# Designing a minibinder against a VPA1262 family N-terminal domain

The target is the VPA1262 family N-terminal domain-containing protein from Gammaproteobacteria.

Target sequence: MYENNRGKLRESLEFVQYNPKGKNKKIEHEKALLDIRSLINKYGENGVYLWDPYLSPNDIVKTLFYSKFSNSTLRAISSLKEPPTEEKNSINYIFDKYKFELESYAQEMKIGIDLQFRSPRNNIGWKFHDRFLIFPDFNKLPMAWSLGTSVNSFGQEHHILQKCSDARLILDAFNELWAEIDKDECLVWGSK

Starting binder, 64 residues: MDLDEIIADFPPEEQAVVRRFLREEDADPDMQAHLYRLLSGTPEQRRRIRELIREFLERVERYR

Folding the sequences together gives this model.
Amino acid sequence: MYENNRGKLRESLEFVQYNPKGKNKKIEHEKALLDIRSLINKYGENGVYLWDPYLSPNDIVKTLFYSKFSNSTLRAISSLKEPPTEEKNSINYIFDKYKFELESYAQEMKIGIDLQFRSPRNNIGWKFHDRFLIFPDFNKLPMAWSLGTSVNSFGQEHHILQKCSDARLILDAFNELWAEIDKDECLVWGSK
Amino acid sequence: MDLDEIIADFPPEEQAVVRRFLREEDADPDMQAHLYRLLSGTPEQRRRIRELIREFLERVERYR
Repeated sequence: MYENNRGKLRESLEFVQYNPKGKNKKIEHEKALLDIRSLINKYGENGVYLWDPYLSPNDIVKTLFYSKFSNSTLRAISSLKEPPTEEKNSINYIFDKYKFELESYAQEMKIGIDLQFRSPRNNIGWKFHDRFLIFPDFNKLPMAWSLGTSVNSFGQEHHILQKCSDARLILDAFNELWAEIDKDECLVWGSK
Repeated sequence: MDLDEIIADFPPEEQAVVRRFLREEDADPDMQAHLYRLLSGTPEQRRRIRELIREFLERVERYR
């Protein structure tokens, strides 16, 4: 009974354990990305929100860009940090570098999707360490998954992908932060 | 084609941006491959990526 329930949860991606011990970490990374993309394309017709403090443009390209839905509302929140002090550039540099990288990817893909990537900046927004994949509207109901680790770290160490029971509360928290950082200076890049 | 030949007609500051992104020790290999492909691609792909490089440089200069 226990094994049958775990098998069903894994098949539905409601609970997936990734343990790279004794395995090829590159393959485990790709498996976790494929599972994320499956969720996005199953539940993400009306929106996909990605919350992760360490998102890079490559992480967004490997996840949100895989949406097959042209009208989906795609949102990403990260927590960009000032680079090492030896560089002349500050948080402004990281914002502009990431904008450049995302723009370079976007010009080749005819994406009719609405994507915004934002980060707290200039004491606007919150410090956070949350990692969620959120679907704000699947048949009028929110859904959310805990990622267990950052997208860039999938398959590197043990982590669990798990469907959350309190998706409405998680969505509300994301929306509260989004409203605070819905300012031009907090926008890294937007497809519109 | 060699990177030096691909960007030879860029101003030195634009060449420095390309070299930084393509040759940084901790740079993302997928981003490196992507940028190289655009730089060595069609004239339109090359023109557009160069415009993005120029816009990036203009923004960085304003931090002074």

Every structure and every binding outcome described here was computed by a model; none was measured in a laboratory.

## The loop facing Lys97 and Asn58

The first design made two mutations in the binder's loop between helices 2 and 3: Glu24 to Asp and Asp28 to Tyr. Together they were predicted to diminish binding greatly, so the starting design remained the current lead. Glu24 had formed a salt bridge with the target's Lys97, while Asp24 made no lasting contact. Asp28 had hydrogen-bonded to the target's Asn58, and Tyr28 merely lay against it. The binder's Asp30 also lost its salt bridge with the target's Lys62. Aspartate keeps the negative charge but is shorter than glutamate, which may be why the link to Lys97 was lost. The two mutations cannot be judged separately.

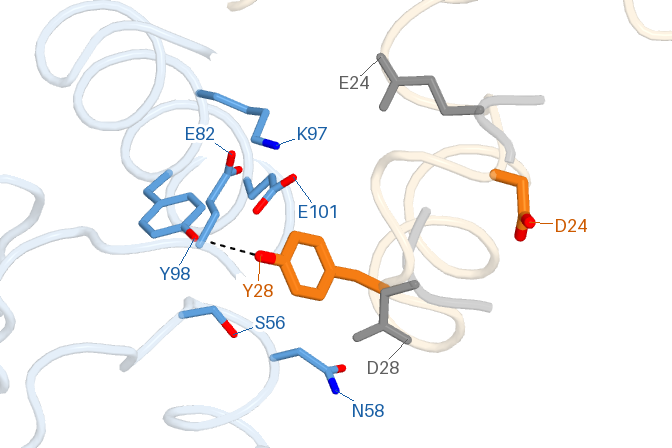
Glu24 to Asp and Asp28 to Tyr near the target's Asn58, Lys97 and Glu101, with the old side chains in gray, the new ones in orange and the target's residues in blue. Each close-up shows one of several predicted models, with close polar atoms joined by dashes; only those that persist from model to model count as bonds in the text.

The next design changed the same loop position alone, Glu24 to Arg. It was expected to reduce affinity, and the current lead stayed in place. The salt bridge with the target's Lys97 disappeared, and Arg24 found no steady partner of its own. The binder's Phe21 gained contact with the target's Glu101, which evidently did not make up the difference. The likely reason is charge: arginine and Lys97 are both positive and should repel each other.

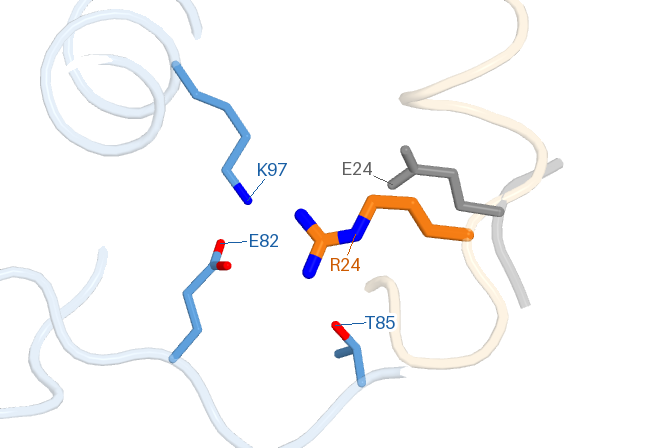
Glu24 to Arg, shown with the target's Glu82, Thr85 and Lys97.

## From Ser104 to Asp96

Two helices were altered in the following design, with His34 to Leu in helix 3 and Phe56 to Val in helix 4. The pair was predicted to diminish binding severely, and the current lead was kept. His34 had hydrogen-bonded to the target's Ser104, including its backbone, and had rested against Ser104 and Tyr105. Phe56 had covered the target's Tyr93, Asp96, Lys97 and Phe100. The model could not place this variant reliably, so its new contacts cannot be read. Leucine cannot hydrogen-bond through its side chain and valine is much smaller than phenylalanine; either loss could have contributed.

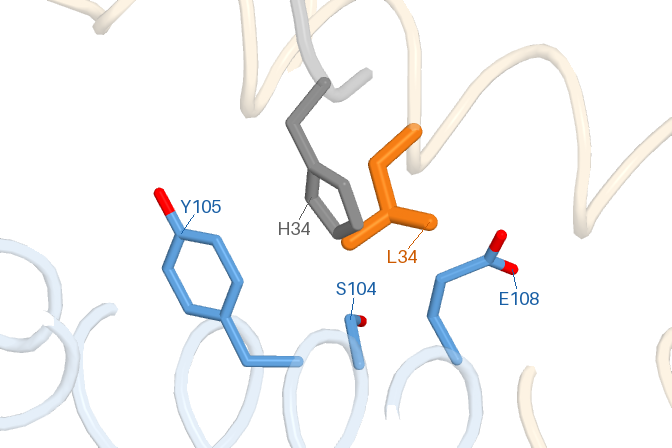
His34 to Leu, shown with the target's Ser104, Tyr105 and Glu108.

Near the end of helix 4, the next design carried the single mutation Tyr63 to Arg. It was predicted to boost binding, and it became the current lead. Tyr63 had hydrogen-bonded to the target's Asp96 and to the backbone of Asn92, while also resting against Asn92. Arg63 kept the Asn92 contact and formed a salt bridge with Asp96, despite sitting near the target's positive Arg121. Elsewhere, the model no longer showed Glu24 bridging to Lys97 or Asp28 touching Asn58, but Val60 now met Tyr93. A plausible reason for the gain is the opposite charge that arginine offers Asp96.

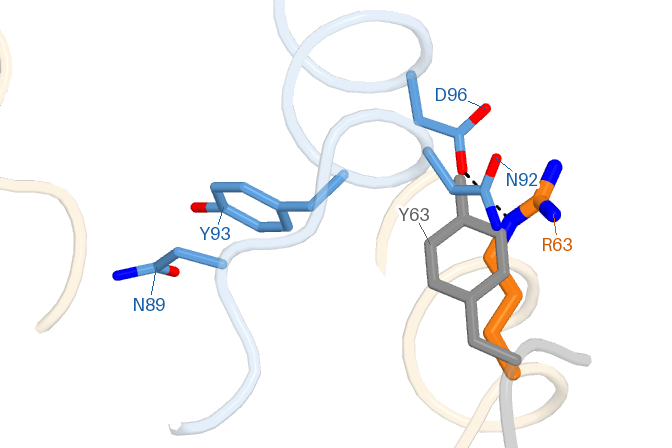
Tyr63 to Arg, shown with the target's Asn89, Asn92, Tyr93 and Asp96.

## Lys62 and the surface around Phe100

Asp30 to Val, at the start of helix 3, was the only mutation in the next design. It was expected to reduce affinity by a large margin, and the current lead did not change. Asp30 had formed a salt bridge with the target's Lys62. No dependable placement emerged for the valine variant, so what replaced that contact is unknown. Valine has no charge to offer a lysine, which probably explains at least part of the loss.

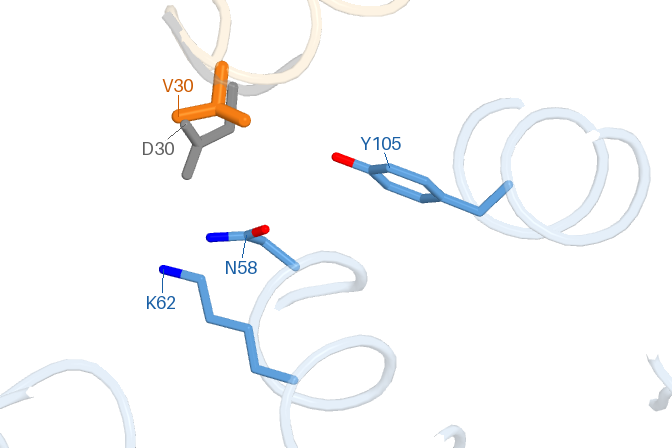
Asp30 to Val, with the variant laid onto the earlier design's pose, near the target's Asn58, Lys62 and Tyr105.

The design after that combined Leu35 to Ile in helix 3 with Phe56 to Trp in helix 4. It was predicted to diminish binding, leaving the current lead unchanged. Ile35 still touched the target's Phe100, as Leu35 had. Trp56 stayed against Asp96, Lys97 and Phe100 but lost Tyr93, and Arg63 no longer rested on Asn92. Tryptophan is aromatic too, but bulkier, and may have fitted this spot less well. Because the mutations came together, neither can be blamed alone.

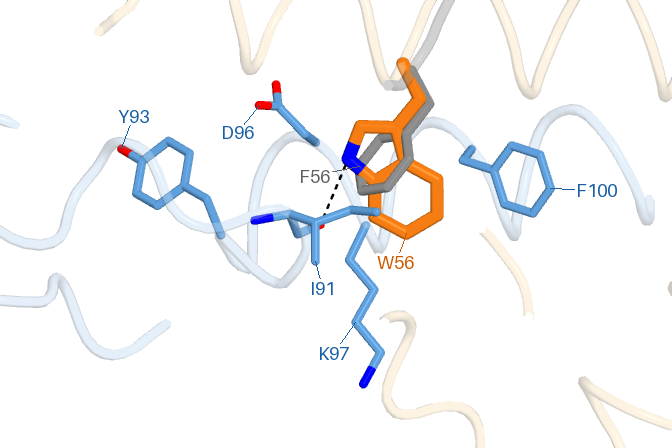
Phe56 to Trp, shown with the target's Tyr93, Asp96, Lys97 and Phe100.

Two helix 4 positions changed in the next design: Leu52 to Ile and Arg63 back to Tyr. Affinity was expected to be reduced strongly, and the current lead held. Ile52 kept the target's Phe100 and Glu103 but exchanged Ser104 for Gln107. Tyr63 touched Asn92 without any bond to Asp96, and the binder's Ile49 came away from Phe100. Losing the positive charge opposite Asp96 is a likely factor. Still, the drop was larger than the earlier gain from Arg63, so the isoleucine may have contributed as well.

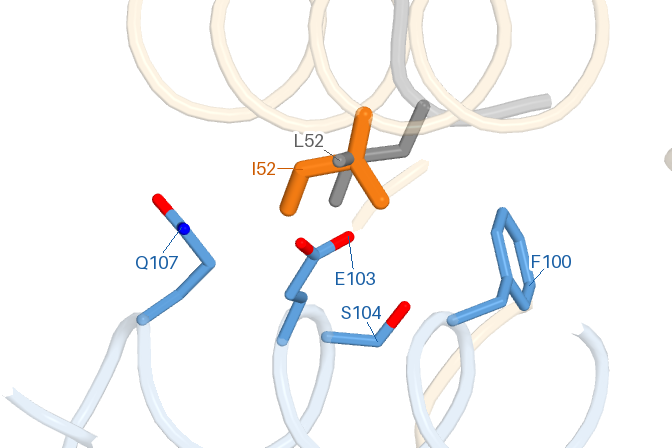
Leu52 to Ile, shown with the target's Phe100, Glu103, Ser104 and Gln107.

## The end of helix 4 and the helix 2 side

Arg59 to Leu, in helix 4, and Arg64 to Phe, at the binder's last residue, made up the next design. It was predicted to diminish binding, and the current lead was retained. Both Arg59 and Leu59 lay against the target's Asp96. Arg64 had no steady contact, and Phe64 only grazed Lys88 and Asn89. Some contacts even returned, including Glu24 with Lys97, while His34 lost its contact with Glu108. The contacts do not clearly explain the result, though leucine does remove a positive charge beside an acidic residue.

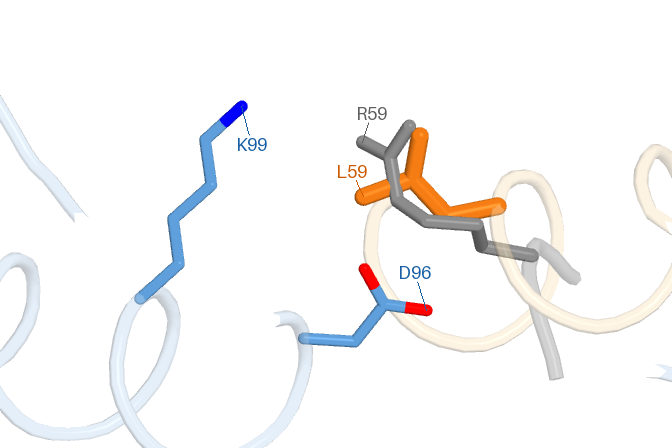
Arg59 to Leu, shown with the target's Asp96 and Lys99.

The next design paired Phe21 to His in helix 2 with Glu25 to Trp in the loop that follows. It was expected to reduce affinity heavily, so the current lead stayed. His21 still met the target's Phe100 and added Lys97 and Glu101. Glu25 had hydrogen-bonded to Tyr93 and formed a salt bridge with Lys97; Trp25 instead lay against Glu101. The binder's Met31 lost Glu101 and its Leu35 lost Phe100. Tryptophan cannot supply the negative charge that had faced Lys97, a probable but unproven part of the cost.

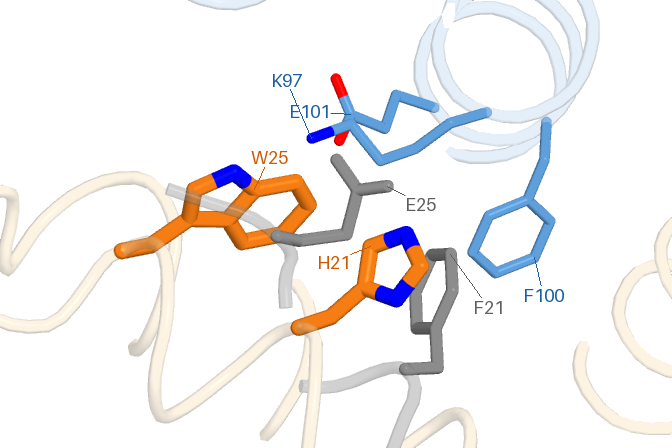
Phe21 to His and Glu25 to Trp, with the old binder laid onto the new pose, near the target's Lys97, Phe100 and Glu101.

## Helix 3 and helix 4 along Phe100 and Glu103

Met31 to Phe, in helix 3, was tested alone in the next design. It was predicted to boost binding and became the current lead. Met31 had sat against the target's Glu101 and Tyr105; Phe31 kept both and added Phe100. In exchange, the binder's Leu35 and Ile49 no longer touched Phe100. An aromatic ring probably suits a place lined by Phe100 and Tyr105.

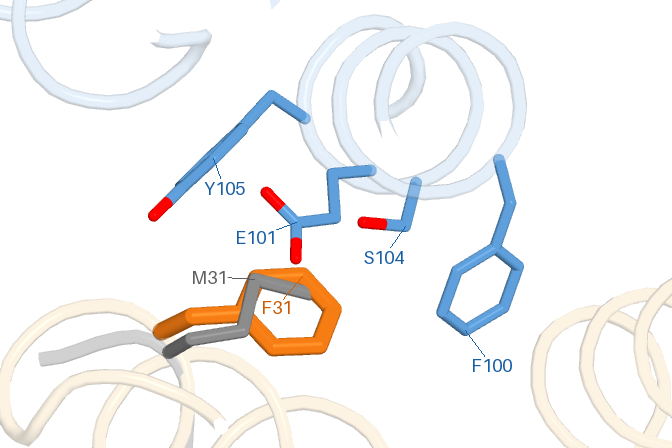
Met31 to Phe, shown with the target's Phe100, Glu101, Ser104 and Tyr105.

A single helix 4 mutation, Leu52 to Thr, defined the following design. Predicted binding was essentially unchanged, and the current lead was not replaced. Thr52 held on to the target's Phe100 and Glu103 but let go of Ser104. Phe21 gained Lys97 and Glu101, whereas His34 lost a hydrogen bond to Ser104 and Arg48 its salt bridge with Glu103. Threonine is smaller and more polar than leucine, yet the gains and losses seem to have roughly balanced.

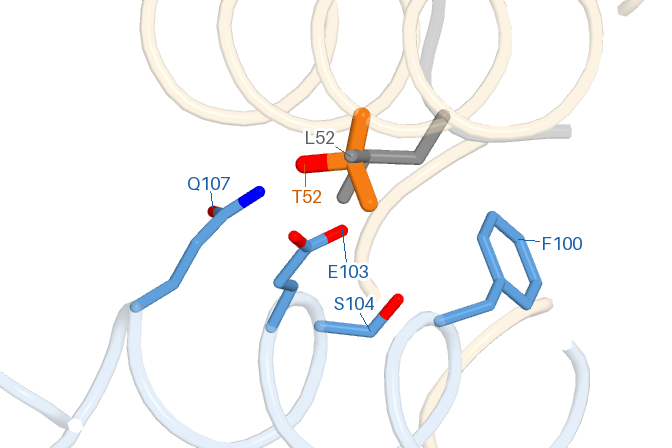
Leu52 to Thr, shown with the target's Phe100, Glu103, Ser104 and Gln107.

Next came a design with Gln32 to Lys in helix 3 and Glu55 to Arg in helix 4. It was expected to enhance affinity, and it took over as the current lead. Neither original residue had a steady contact. Lys32 made none either, and Arg55 only brushed the target's Glu103. Arg20 gained hydrogen bonds to Asn89 and Tyr93, while Leu38 lost Ser104. Exchanging a negative charge for a positive one near Glu103 may have helped, but the two mutations were never separated.

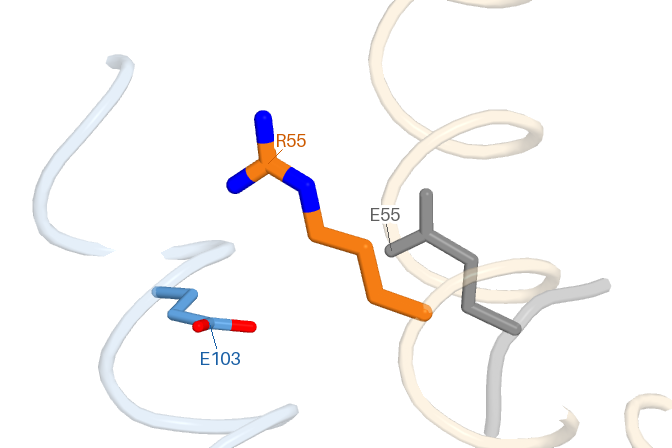
Glu55 to Arg, shown with the target's Glu103.

## Phe100, Ser104 and Asp96 revisited

Phe56 to Arg, in the middle of helix 4, was the sole mutation in the next design. It was predicted to diminish binding drastically, and the current lead survived. Phe56 had covered the target's Tyr93, Asp96 and Phe100. Arg56 had only a light touch on Met109, and the whole binder was placed differently, which limits any comparison of contacts. Arginine lacks the aromatic, greasy surface that phenylalanine had offered Tyr93 and Phe100.

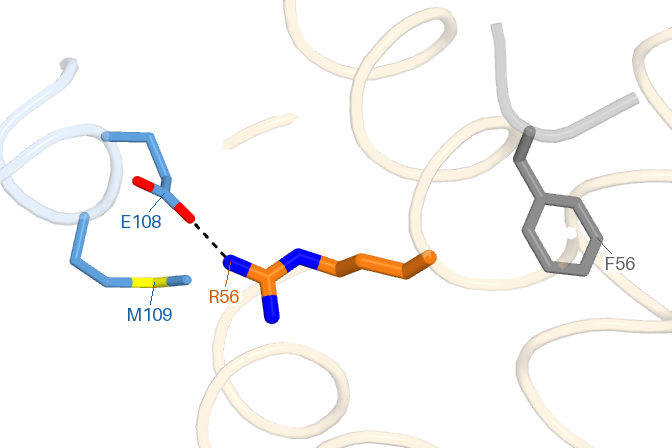
Phe56 to Arg, with the old binder laid onto the new pose, near the target's Glu108 and Met109.

The design that followed joined His34 to Gln in helix 3 with Ile49 to Arg in helix 4. Together they were expected to reduce affinity markedly, and the current lead was unaffected. His34 had hydrogen-bonded to the target's Ser104 and rested on Tyr105, while Ile49 had lain against Phe100. The model gave no trustworthy placement, so the replacement contacts remain unknown. A charged arginine is a poor substitute for a greasy residue against Phe100, but glutamine's share cannot be told apart.

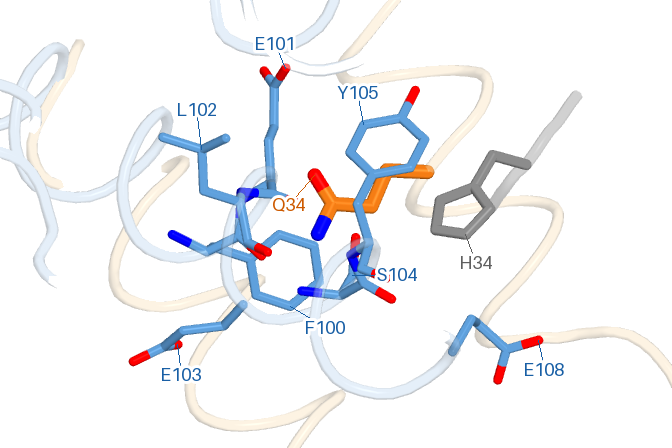
His34 to Gln, with the variant laid onto the earlier design's pose, near the target's Phe100, Ser104, Tyr105 and Glu108.

In the last design, Arg59 to Glu was made alone in helix 4. It was predicted to diminish binding, and the current lead was kept. Arg59 had formed salt bridges with the target's Asp96 and Glu103, hydrogen-bonded to the backbone of Asp96 and rested on Lys99. Glu59 instead brought a negative charge close to Asp96. Arg20 also lost its hydrogen bonds to Asn89 and Tyr93. Repulsion between like charges is the simplest explanation.

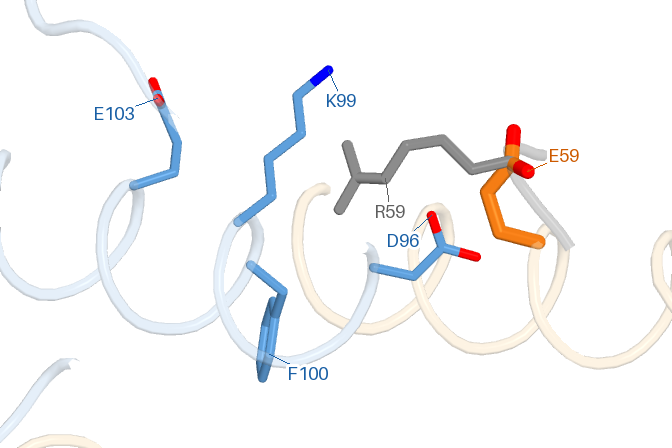
Arg59 to Glu, shown with the target's Asp96, Lys99, Phe100 and Glu103.

The best design overall was therefore the one carrying Tyr63 to Arg, Met31 to Phe, Gln32 to Lys and Glu55 to Arg, with a large predicted improvement over the start.

Final binder: MDLDEIIADFPPEEQAVVRRFLREEDADPDFKAHLYRLLSGTPEQRRRIRELIRRFLERVERRR

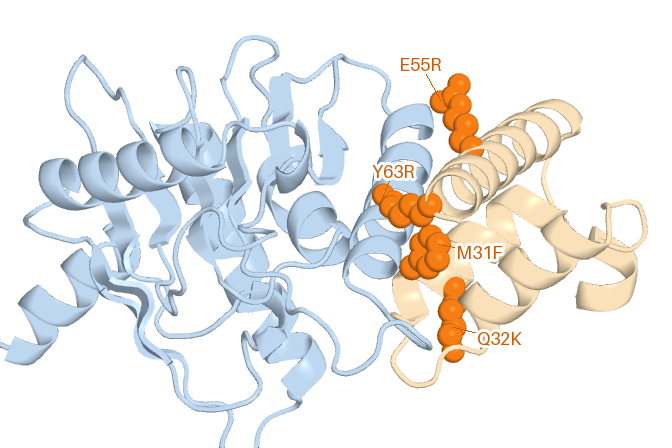
The whole final complex, with the target in pale blue, the binder in pale orange and the side chains that differ from the start as orange spheres.

## What this target wants from a binder

The predictions favor a greasy, partly aromatic center over the target's Phe100. At position 56, phenylalanine is the safest choice: arginine alone was heavily penalized, and valine and tryptophan fared poorly in combinations. Position 31 favors phenylalanine over methionine. Position 52 tolerates leucine or threonine about equally, while isoleucine remains uncertain. Ile49 and Phe21 are best left alone, although their replacements were tested only in pairs.

Around that center, charge should complement the target. Positions 59 and 63 favor arginine opposite Asp96, and a negative charge at 59 should be avoided. Asp30 should stay to face Lys62. Glutamate is preferred to arginine at position 24, near Lys97, even though their salt bridge was not present in every lead. His34 is worth keeping for Ser104, with the caveat that both of its replacements came with a second mutation. Lys32 and Arg55 are favored as a pair, and their separate value is still open.